# Reading mutations at an antibody interface with a DUF721 protein

The target is a DUF721 domain-containing protein from an Actinomycetota bacterium, possibly just one domain of it. Its binding site is mostly helical and mixes acidic side chains with aromatic and aliphatic ones. The binder is an antibody Fv, numbered sequentially along each chain.

Target sequence: MKRVVTDFGDNGAMYAIHERWDEAVGSAISQHCRPRRLSKGELLVEVDHPGWATEVQYLEQDLLAKLVQLHPELDLRGIKVQVKRS

Starting heavy and light chains: VH: QVQLVQSGAEVKKPGASVKVSCKASGYTFTNSKINWVRQATGQGLEWMGGMLVKRGYTGYAQKFQGRVTMTTNTAISTAYMELSSLRSEDTAVYYCVRPPVSLNLGGLDIYIAPWGQGTLVTVSS VL: QSVLTQPPSASGTPGQRVTISCSGSSSNIGINSVSWYQQLPGTAPKLLIYSNNKRASGVPDRFSGSKSGTSASLAIGGLQSEDEADYYCAARPFGGKFSWVFGGGTRLTVL

Predicted complex (target, then binder):
């Protein structure tokens, strides 16, 4: 018998994160940085420029603290950054 | 109340090293950033380097690369800056500083508060 | 070489309004907020203005800041003798992670 790990599921957790993303990171950052996927407490954030990857890495602990404050039930543990390529 | 209290003044000879300490209180030290800024007498402010305390990552100004080392002892909430191969031009007041971050809908607020009280390092022959 | 350019000095008489400029670039002031620091003789710098125009706790409302494009300005209204100090602007360069850039400082004299 498997225990239910989250009440929201991964889709619900991502929906919650998206709903308050601008509040979490501010409008300037949210224009260039988007949450993409949550896996085992690690939030993947996609950025549109290597400079923004540098900024998110610099701010990792501050962003995580804010996201934990906004989403205490999601057990967020860390942030990973990926530069969008096209 | 957030405070940064630095070690006392130092007098050094050229070629020596100095290690300045900075004890933090009133906030969670491990989740913070510490920077070091110096000011020679009658001169402006010069950024030397900074550290992400939790990860231990450092970044140094190119001018000091190879001579400066920034470390912490998190058990006692203390940051250190060590400058080696001292020259007379290194005579300055050295400040540890905290750049807190505030994230809100209006954007990102990063500024420097508080400043440590400063540590005078005099390099003389 | 200061990345942010300030006039080296400014002056005014008590009661006047004085402004101090700070000129940067698109890669610092143009994208990141400006903060201002007051340094009284023999003391550490103290935060005066953050986020371009917000006063730090305990700062009188005769101090104000603004930003336009790649430039910022500190204004001091109702100038008082205790305002005689050095004033520095600062910003972070985009993608500079740990680094800070400072203006060269402006020495304000109250005549």
């Amino acid at each position: 018998m498997k225990r239910v790990v989250t009440d929201f599921g991964d889709n619900g957790a991502m929906y919650a994160i998206h709903e308050r993303w601008d509040e979490a990171v501010g409008s300037a950052i949210s224009q260039h940085c988007r949450p993409r996927r949550l896996s085992k407490g690690e939030l993947l954030v996609e950025v549109d420029h290597p400079g923004w990857a540098t900024e998110v890495q610099y701010l990792e602990q501050d962003l995580l603290a804010k996201l934990v404050q906004l989403h205490p039930e999601l057990d967020l543990r860390g942030i990973k950054v990926q530069v969008k390529r096209s | 109340q957030v405070q940064l209290v630095q070690s006392g003044a130092e007098v050094k000879k050229p070629g020596a090293s100095v290690k300045v300490s900075c004890k933090a209180s009133g906030y969670t030290f491990t989740n913070s950033k510490i920077n070091w800024v110096r000011q020679a007498t009658g001169q402006g402010l010069e950024w030397m380097g900074g550290m992400l305390v939790k990860r231990g990552y450092t970044g140094y100004a190119q001018k000091f690369q190879g001579r400066v080392t920034m470390t912490t002892n998190t058990a006692i909430s203390t940051a250190y800056m060590e400058l080696s191969s001292l020259r007379s031009e290194d005579t300055a007041v050295y400040y540890c500083v905290r750049p807190p971050v505030s994230l809100n809908l209006g954007g990102l607020d990063i500024y420097i508060a508080p400043w440590g009280q400063g540590t005078l390092v005099t390099v003389s022959s | 070489q200061s990345v942010l350019t300030q006039p080296p000095s400014a002056s005014g008489t008590p009661g006047q309004r004085v402004t101090i400029s700070c000129s940067g670039s698109s890669s610092n002031i143009g994208i990141n907020s400006v903060s201002w620091y007051q340094q009284l003789p023999g003391t550490a710098p103290k935060l005066l203005i953050y986020s371009n125009n917000k006063r730090a706790s305990g700062v009188p409302d005769r101090f104000s800041g603004s930003k336009s494009g790649t430039s910022a300005s500190l204004a001091i209204g109702g100038l008082q003798s205790e305002d005689e100090a050095d004033y520095y602007c600062a910003a972070r360069p985009f993608g500079g992670k740990f680094s800070w850039v400072f203006g060269g400082g402006t020495r304000l004299t109250v005549l």

All structures and binding changes here are computational predictions, not laboratory observations. Each design adds mutations to the template, meaning the best design so far, and is compared with it.

## Heavy-chain L103V and light-chain R92Q

In silico, this pair should sharply lower affinity for the target. In the template, heavy-chain Leu103 rests against target Asp62 and Leu63 and hydrogen-bonds through its backbone to Lys66. Light-chain Arg92 forms a salt bridge with target Glu55 and touches Tyr58. Valine shortens one side chain and glutamine removes the other's charge. The variant cannot be placed reliably, and either mutation could be responsible.

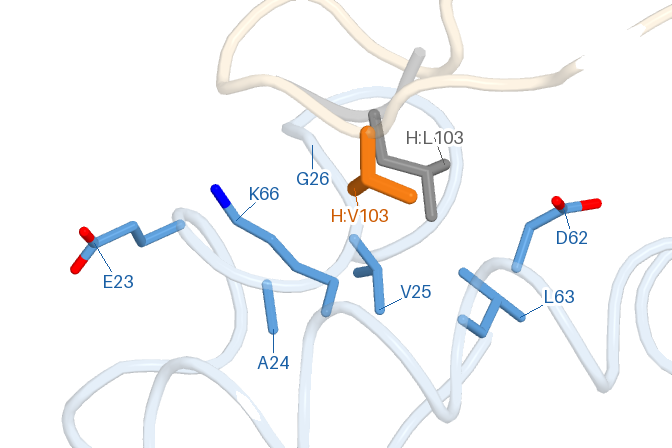
Heavy-chain L103V near target Asp62, Leu63 and Lys66, with the old side chain gray, the new one orange and target residues blue. These views use one predicted model apiece and draw its polar contacts as dashes; the description keeps to bonds found in a majority of the models.

## Light-chain R92A

The predicted summary for R92A: a major setback. Alanine can neither pair with target Glu55 nor reach far toward Tyr58, and no dependable binding geometry emerges. This single mutation suggests that arginine's charge, length or both help anchor the light chain.

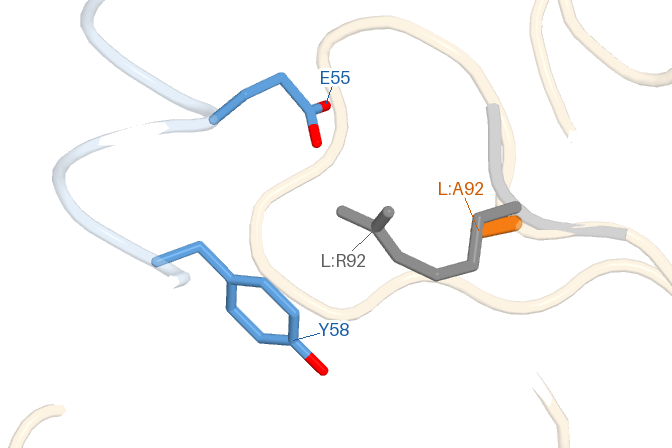
Light-chain R92A, overlaid on the template's pose, with target Glu55 and Tyr58.

## Heavy-chain V101Y

In the model, V101Y may render the binder less potent than the template at binding the target. Heavy-chain Val101 sits against target Leu59 and Asp62. With tyrosine, the position of the antibody becomes uncertain, perhaps because a large ring fits poorly where a compact side chain sat.

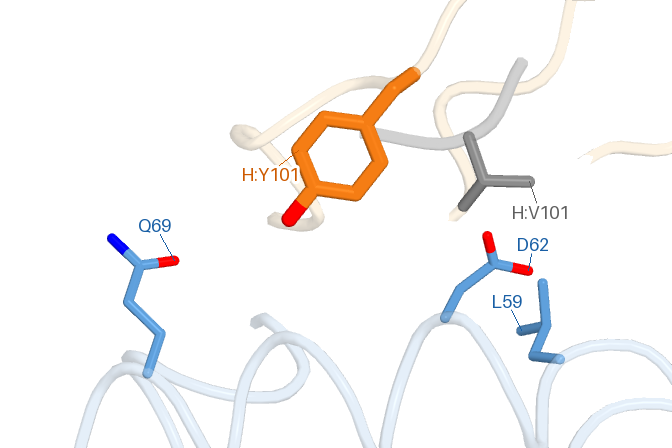
Heavy-chain V101Y, overlaid on the template's pose, with target Leu59, Asp62 and Gln69.

## Light-chain F94V and G95Y

The F94V/G95Y variant is predicted to lose much of its affinity. Light-chain Phe94 lies against target Gly51, Trp52 and Glu55, while the Gly95 backbone hydrogen-bonds to Glu55. Valine offers less surface, and tyrosine restricts a backbone that glycine leaves flexible. Either could explain why the complex is no longer reliably modelled.

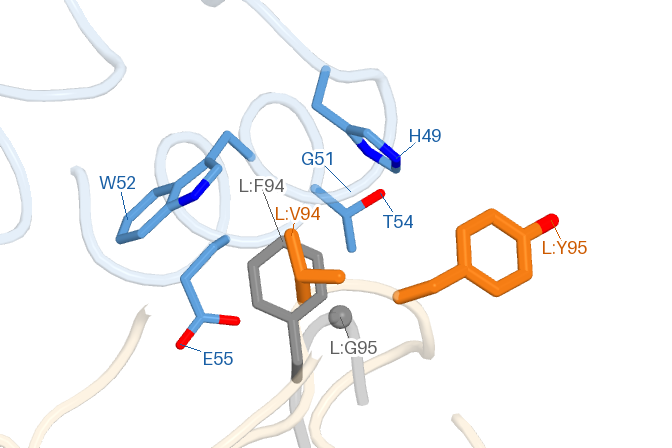
Light-chain F94V and G95Y near target Gly51, Trp52 and Glu55.

## Heavy-chain R55Y

In silico, R55Y should greatly reduce affinity. Heavy-chain Arg55 forms a salt bridge with target Glu60, which neutral tyrosine cannot reproduce. The variant has no trustworthy placement, suggesting that this charge pair helps position CDR-H2.

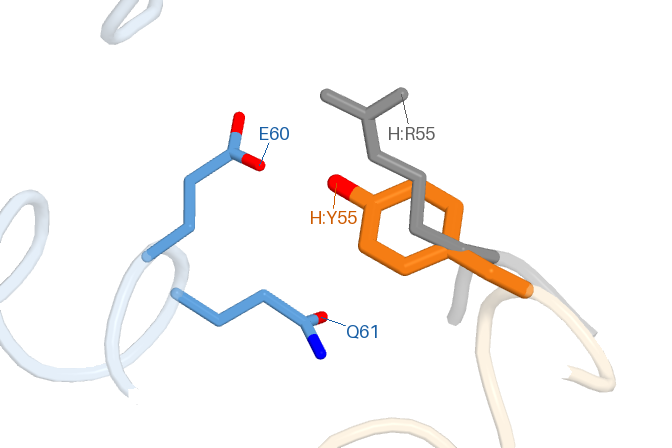
Heavy-chain R55Y with target Glu60 and Gln61.

## Heavy-chain Y57R and light-chain K97P

The computed verdict on Y57R with K97P: an improvement. Heavy-chain position 57 makes no consistent target contact as either residue. Light-chain Lys97 touches target Thr54, and proline keeps that contact while also meeting Tyr58. Its ring may suit the aromatic surface and stiffen CDR-L3, although neither mutation is tested alone. Both carry forward into the new template.

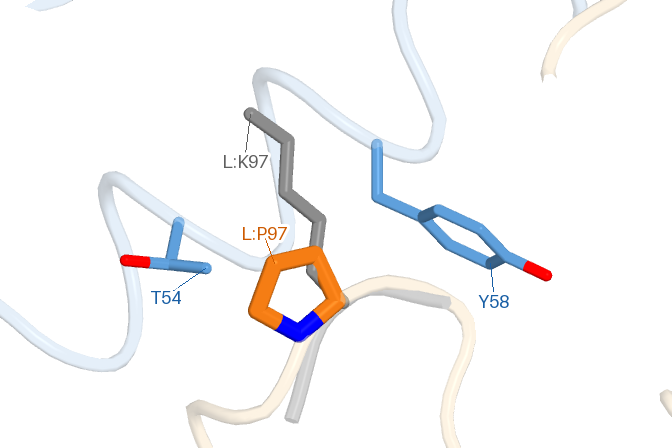
Light-chain K97P with target Thr54 and Tyr58.

## Heavy-chain L103D

L103D may leave the binder less potent than the template, according to the prediction. Aspartate gives up leucine's contacts with target Asp62, Leu63 and Lys66, plausibly because a carboxylate is unwelcome beside an acid and a hydrophobic side chain.

The binder also shifts. Heavy-chain Leu105 moves from target Glu23 to Asp62 and Leu63, and heavy-chain Leu108 from Leu59 to Lys66, while heavy-chain Val101 loses Leu59. The new contacts apparently fail to compensate.

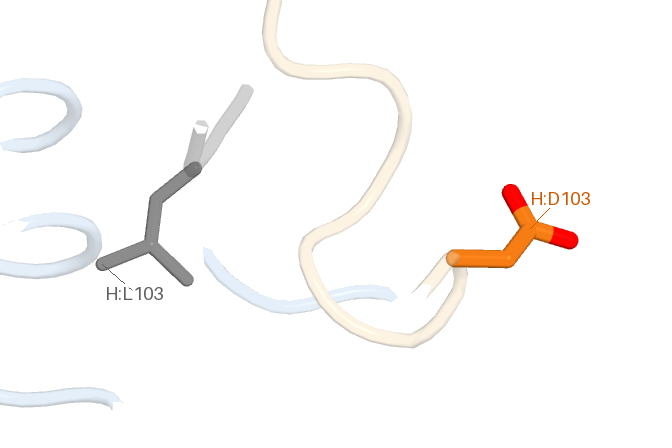
Heavy-chain L103D, with the template overlaid on the new pose and no target residue near enough to draw.

## Light-chain F98L

The F98L variant is expected to lose affinity. Leucine still touches target Tyr58, as phenylalanine does, but may match its ring less well. Light-chain Pro97 also loses target Thr54, and heavy-chain Leu103 loses its hydrogen bond to Lys66. Heavy-chain Leu105 gains backbone hydrogen bonding to target Ser27, yet the template stands.

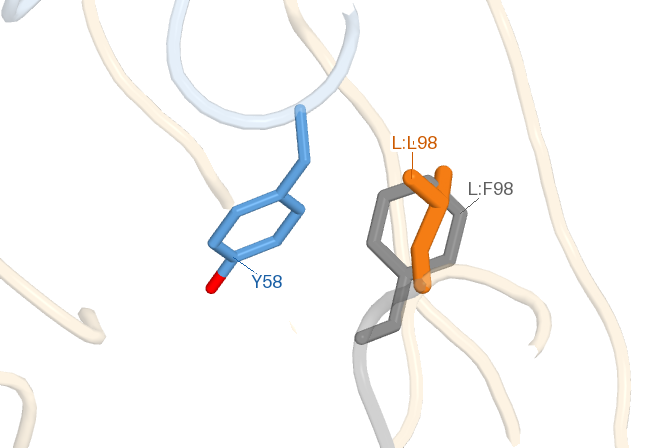
Light-chain F98L with target Tyr58.

## Heavy-chain L52E and R55I

In silico, L52E with R55I should weaken binding severely. Glutamate puts a charge where heavy-chain Leu52 meets target Tyr58, and isoleucine cannot form Arg55's salt bridge with target Glu60. The model finds no convincing arrangement. Both mutations make CDR-H2 more negative, probably a poor match for this acidic helix.

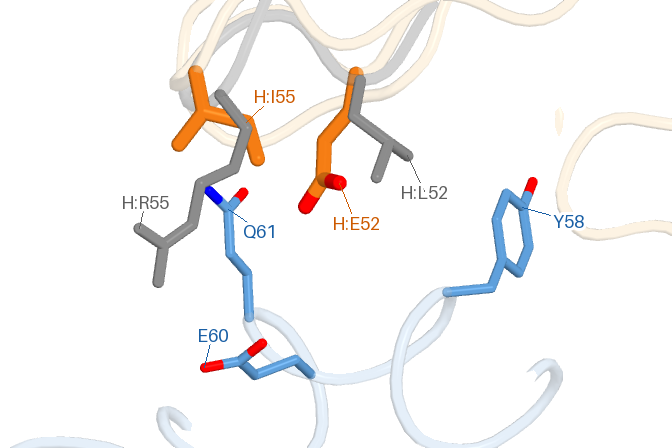
Heavy-chain L52E and R55I with target Tyr58, Glu60 and Gln61.

## Heavy-chain L52Q and R55K

The predicted summary for L52Q with R55K: a setback. Lysine preserves the salt bridge to target Glu60, but glutamine only grazes Gln57 and Tyr58. Heavy-chain Lys54 no longer rests against target Gln61, and heavy-chain Leu103 loses its bond to Lys66. Retaining the charge may explain why the predicted loss is milder than with L52E/R55I, though both positions differ.

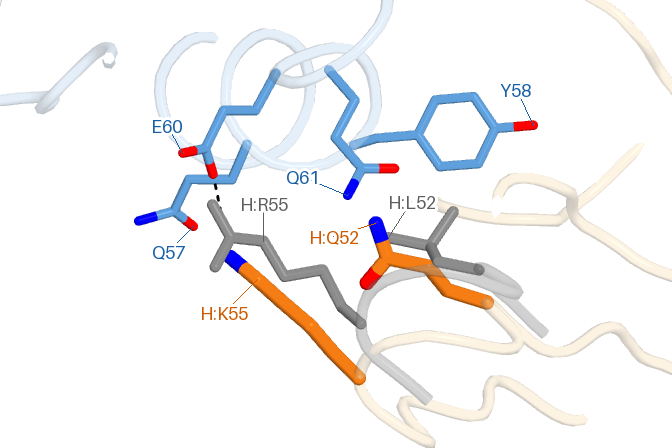
Heavy-chain L52Q and R55K with target Gln57, Tyr58, Glu60 and Gln61.

## Heavy-chain K33V and L105K

In the model, K33V with L105K may render the binder far less potent. Heavy-chain Lys33 lies along target Tyr58 and forms a salt bridge with Asp62, and valine lacks both its reach and its charge. Lysine at heavy-chain 105 might seem suited to target Glu23, which Leu105 touches, but the pair yields no reliable complex. Their separate effects are unknown.

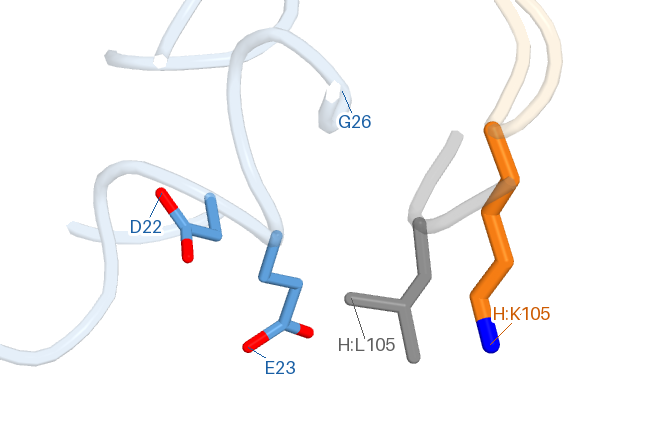
Heavy-chain L105K with target Asp22, Glu23 and Gly26.

## Heavy-chain V53I and P99L

The V53I/P99L variant is predicted to gain affinity. Heavy-chain position 53 has no persistent target contact before or after, and position 99 merely brushes target Tyr58 as either residue. The contacts do not explain the gain, though better support within the antibody's loops is one possibility. Both mutations join the template.

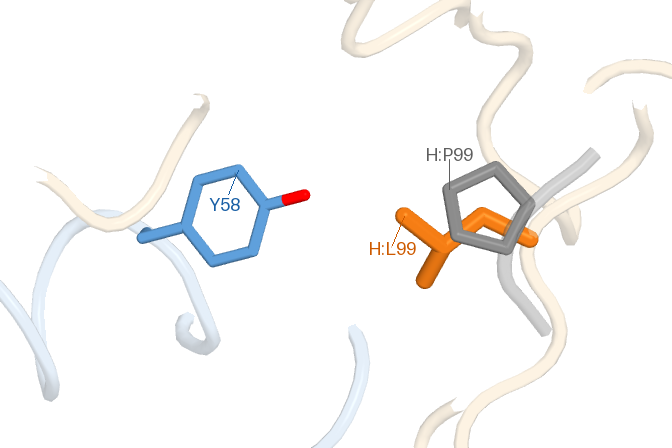
Heavy-chain P99L with target Tyr58.

## Heavy-chain T30L and light-chain F94L

In silico, this pair should lower affinity substantially. In the current template, heavy-chain Thr30 makes a backbone hydrogen bond to target Gln61, which disappears with leucine. Light-chain Leu94 keeps target Gly51 and Trp52 but misses His49, which phenylalanine reaches. Heavy-chain Ile110 gains target Tyr58, while heavy-chain Leu103 loses its bond to Lys66. The cost cannot be assigned to either mutation.

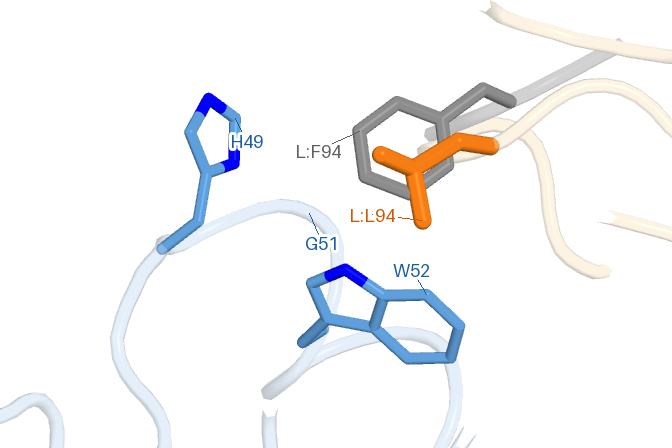
Light-chain F94L with target His49, Gly51 and Trp52.

## Heavy-chain V101Y and L105R

The computed verdict on V101Y with L105R: a large setback. Heavy-chain Tyr101 keeps target Asp62 but loses Leu59, which heavy-chain Ile110 now touches. Arginine at 105 trades leucine's contacts with target Asp22 and Glu23 for a backbone hydrogen bond to Ser27, forming no salt bridge. Between them, heavy-chain Leu103 lets go of target Asp62, Leu63 and Lys66, suggesting that CDR-H3 is unseated.

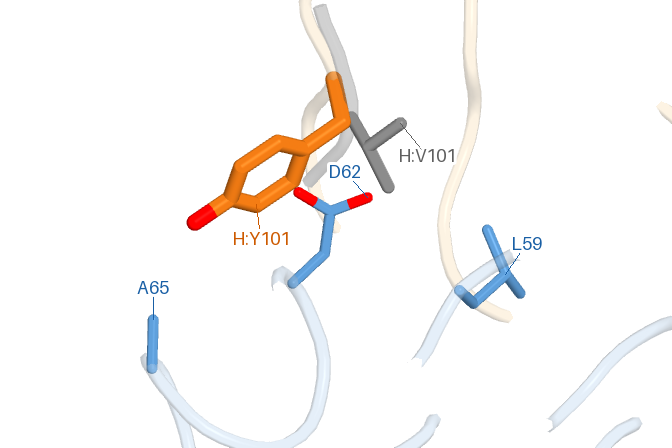
Heavy-chain V101Y with target Leu59, Asp62 and Ala65.

## Light-chain F94I

F94I may make the binder far less potent than the template, the model indicates. Light-chain Phe94 spans target His49, Gly51 and Trp52, whereas the isoleucine variant has no credible placement. Hydrophobicity alone seems insufficient. A flat ring probably lies better over glycine and beside tryptophan, consistent with the designs containing valine or leucine here.

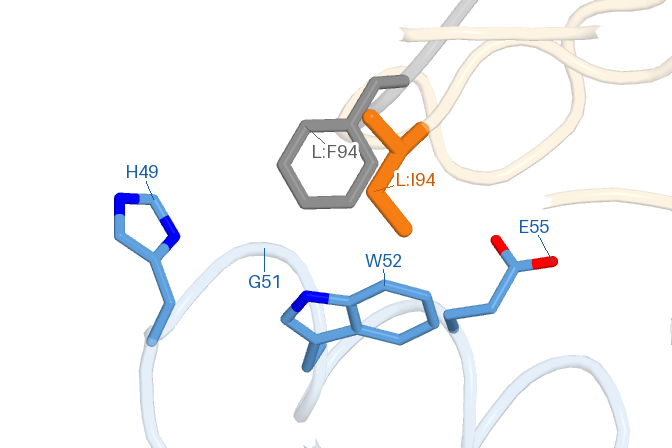
Light-chain F94I with target His49, Gly51, Trp52 and Glu55.

## Heavy-chain L99A and L103I

The L99A/L103I variant is expected to lose affinity. Isoleucine retains leucine's contacts with target Val25, Asp62 and Leu63, along with the backbone bond to Lys66. Alanine loses the faint contact with target Tyr58, and heavy-chain Leu108 leaves Leu59. Reduced bulk at 99 or altered branching at 103 could loosen the loop, and this design cannot distinguish them.

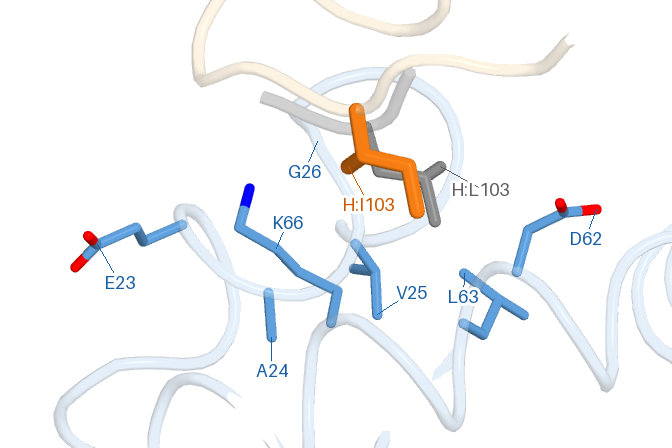
Heavy-chain L103I near target Val25, Asp62, Leu63 and Lys66.

## Heavy-chain N104L and L105P

In silico, N104L with L105P should reduce affinity. Heavy-chain Asn104 bonds backbone to backbone with target Gly26, whereas leucine makes a backbone bond to Lys66. Proline, which constrains the chain and lacks an amide hydrogen, only skims target Glu23 and Lys66 instead of resting against Asp22 and Glu23.

Heavy-chain Gly107, Leu108 and Ile110 gain target Glu23, Leu63 and Tyr58, respectively. However, heavy-chain Val101 and Leu108 lose target Leu59, and heavy-chain Leu103 loses Leu63. The rearranged loop appears to cover these leucines less well.

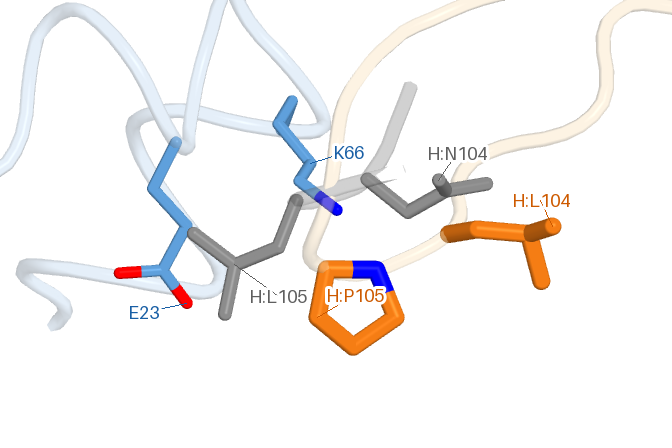
Heavy-chain N104L and L105P, with the template overlaid on the new pose, beside target Glu23 and Lys66.

## Heavy-chain L105Q

The predicted summary for L105Q: an improvement. Glutamine gives up leucine's contact with target Asp22 but stays against Glu23 and adds a backbone-to-backbone hydrogen bond with it. Heavy-chain Asn104 gains a similar bond to target Ala24, and light-chain Pro97 now touches Glu55. A neutral polar side chain may suit this acidic edge and let the backbones align. L105Q is carried forward.

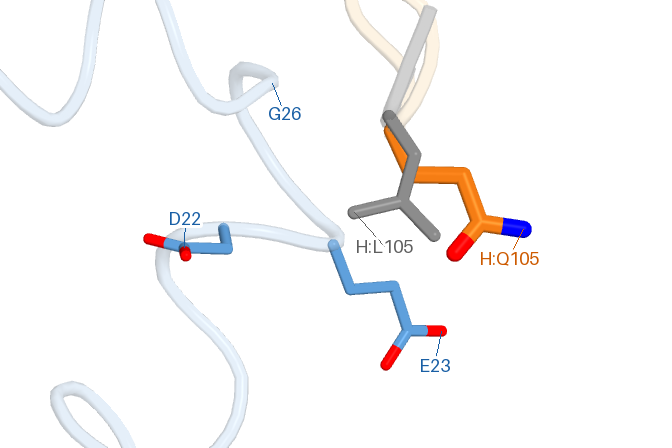
Heavy-chain L105Q with target Asp22, Glu23 and Gly26.

## The resulting antibody

The best design combines heavy-chain V53I, Y57R, P99L and L105Q with light-chain K97P. It is predicted to bind far better than the starting antibody, with a confidently modelled interface.

Final heavy and light chains: VH: QVQLVQSGAEVKKPGASVKVSCKASGYTFTNSKINWVRQATGQGLEWMGGMLIKRGRTGYAQKFQGRVTMTTNTAISTAYMELSSLRSEDTAVYYCVRLPVSLNQGGLDIYIAPWGQGTLVTVSS VL: QSVLTQPPSASGTPGQRVTISCSGSSSNIGINSVSWYQQLPGTAPKLLIYSNNKRASGVPDRFSGSKSGTSASLAIGGLQSEDEADYYCAARPFGGPFSWVFGGGTRLTVL

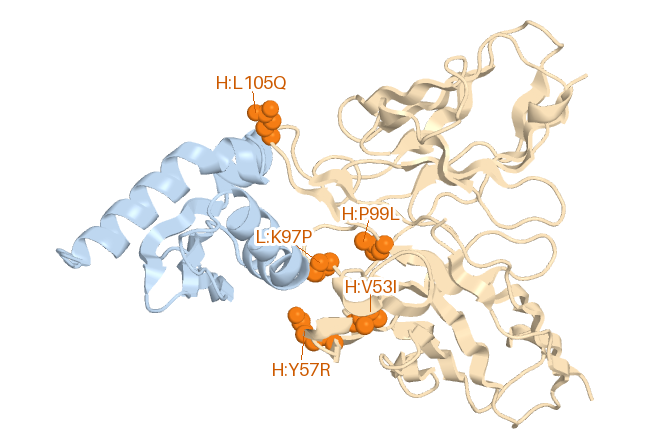
The final complex, with the target pale blue, the binder pale orange and side chains that differ from the start as orange spheres.

## What this target wants from a binder

The predictions favor positive charges facing the target's acidic helix: light-chain Arg92 at Glu55, heavy-chain Arg55 at Glu60 and heavy-chain Lys33 at Asp62. Single mutations support both arginines, while Lys33 is changed only in a pair.

They also favor closely fitted nonpolar side chains. Light-chain Phe94 covers target His49, Gly51 and Trp52, while light-chain Phe98 and Pro97 and heavy-chain Leu52 surround target Tyr58. On the heavy chain, compact Val101 and Leu108 meet target Leu59, and Leu103 meets Leu63 while its backbone bonds to Lys66. Along target Glu23 to Gly26, the preferred arrangement is backbone pairing by heavy-chain Asn104 and Gln105.

The predictions argue against removing the salt bridges, replacing either phenylalanine with an aliphatic residue, or putting tyrosine at heavy-chain 101 or aspartate at 103. Designs with polar residues at heavy-chain 52, or with lysine, arginine or proline at 105, also fare worse, though each carries another mutation. Heavy-chain Ile53, Arg57 and Leu99 belong to favored pairs despite little or no target contact, so their individual contributions remain open.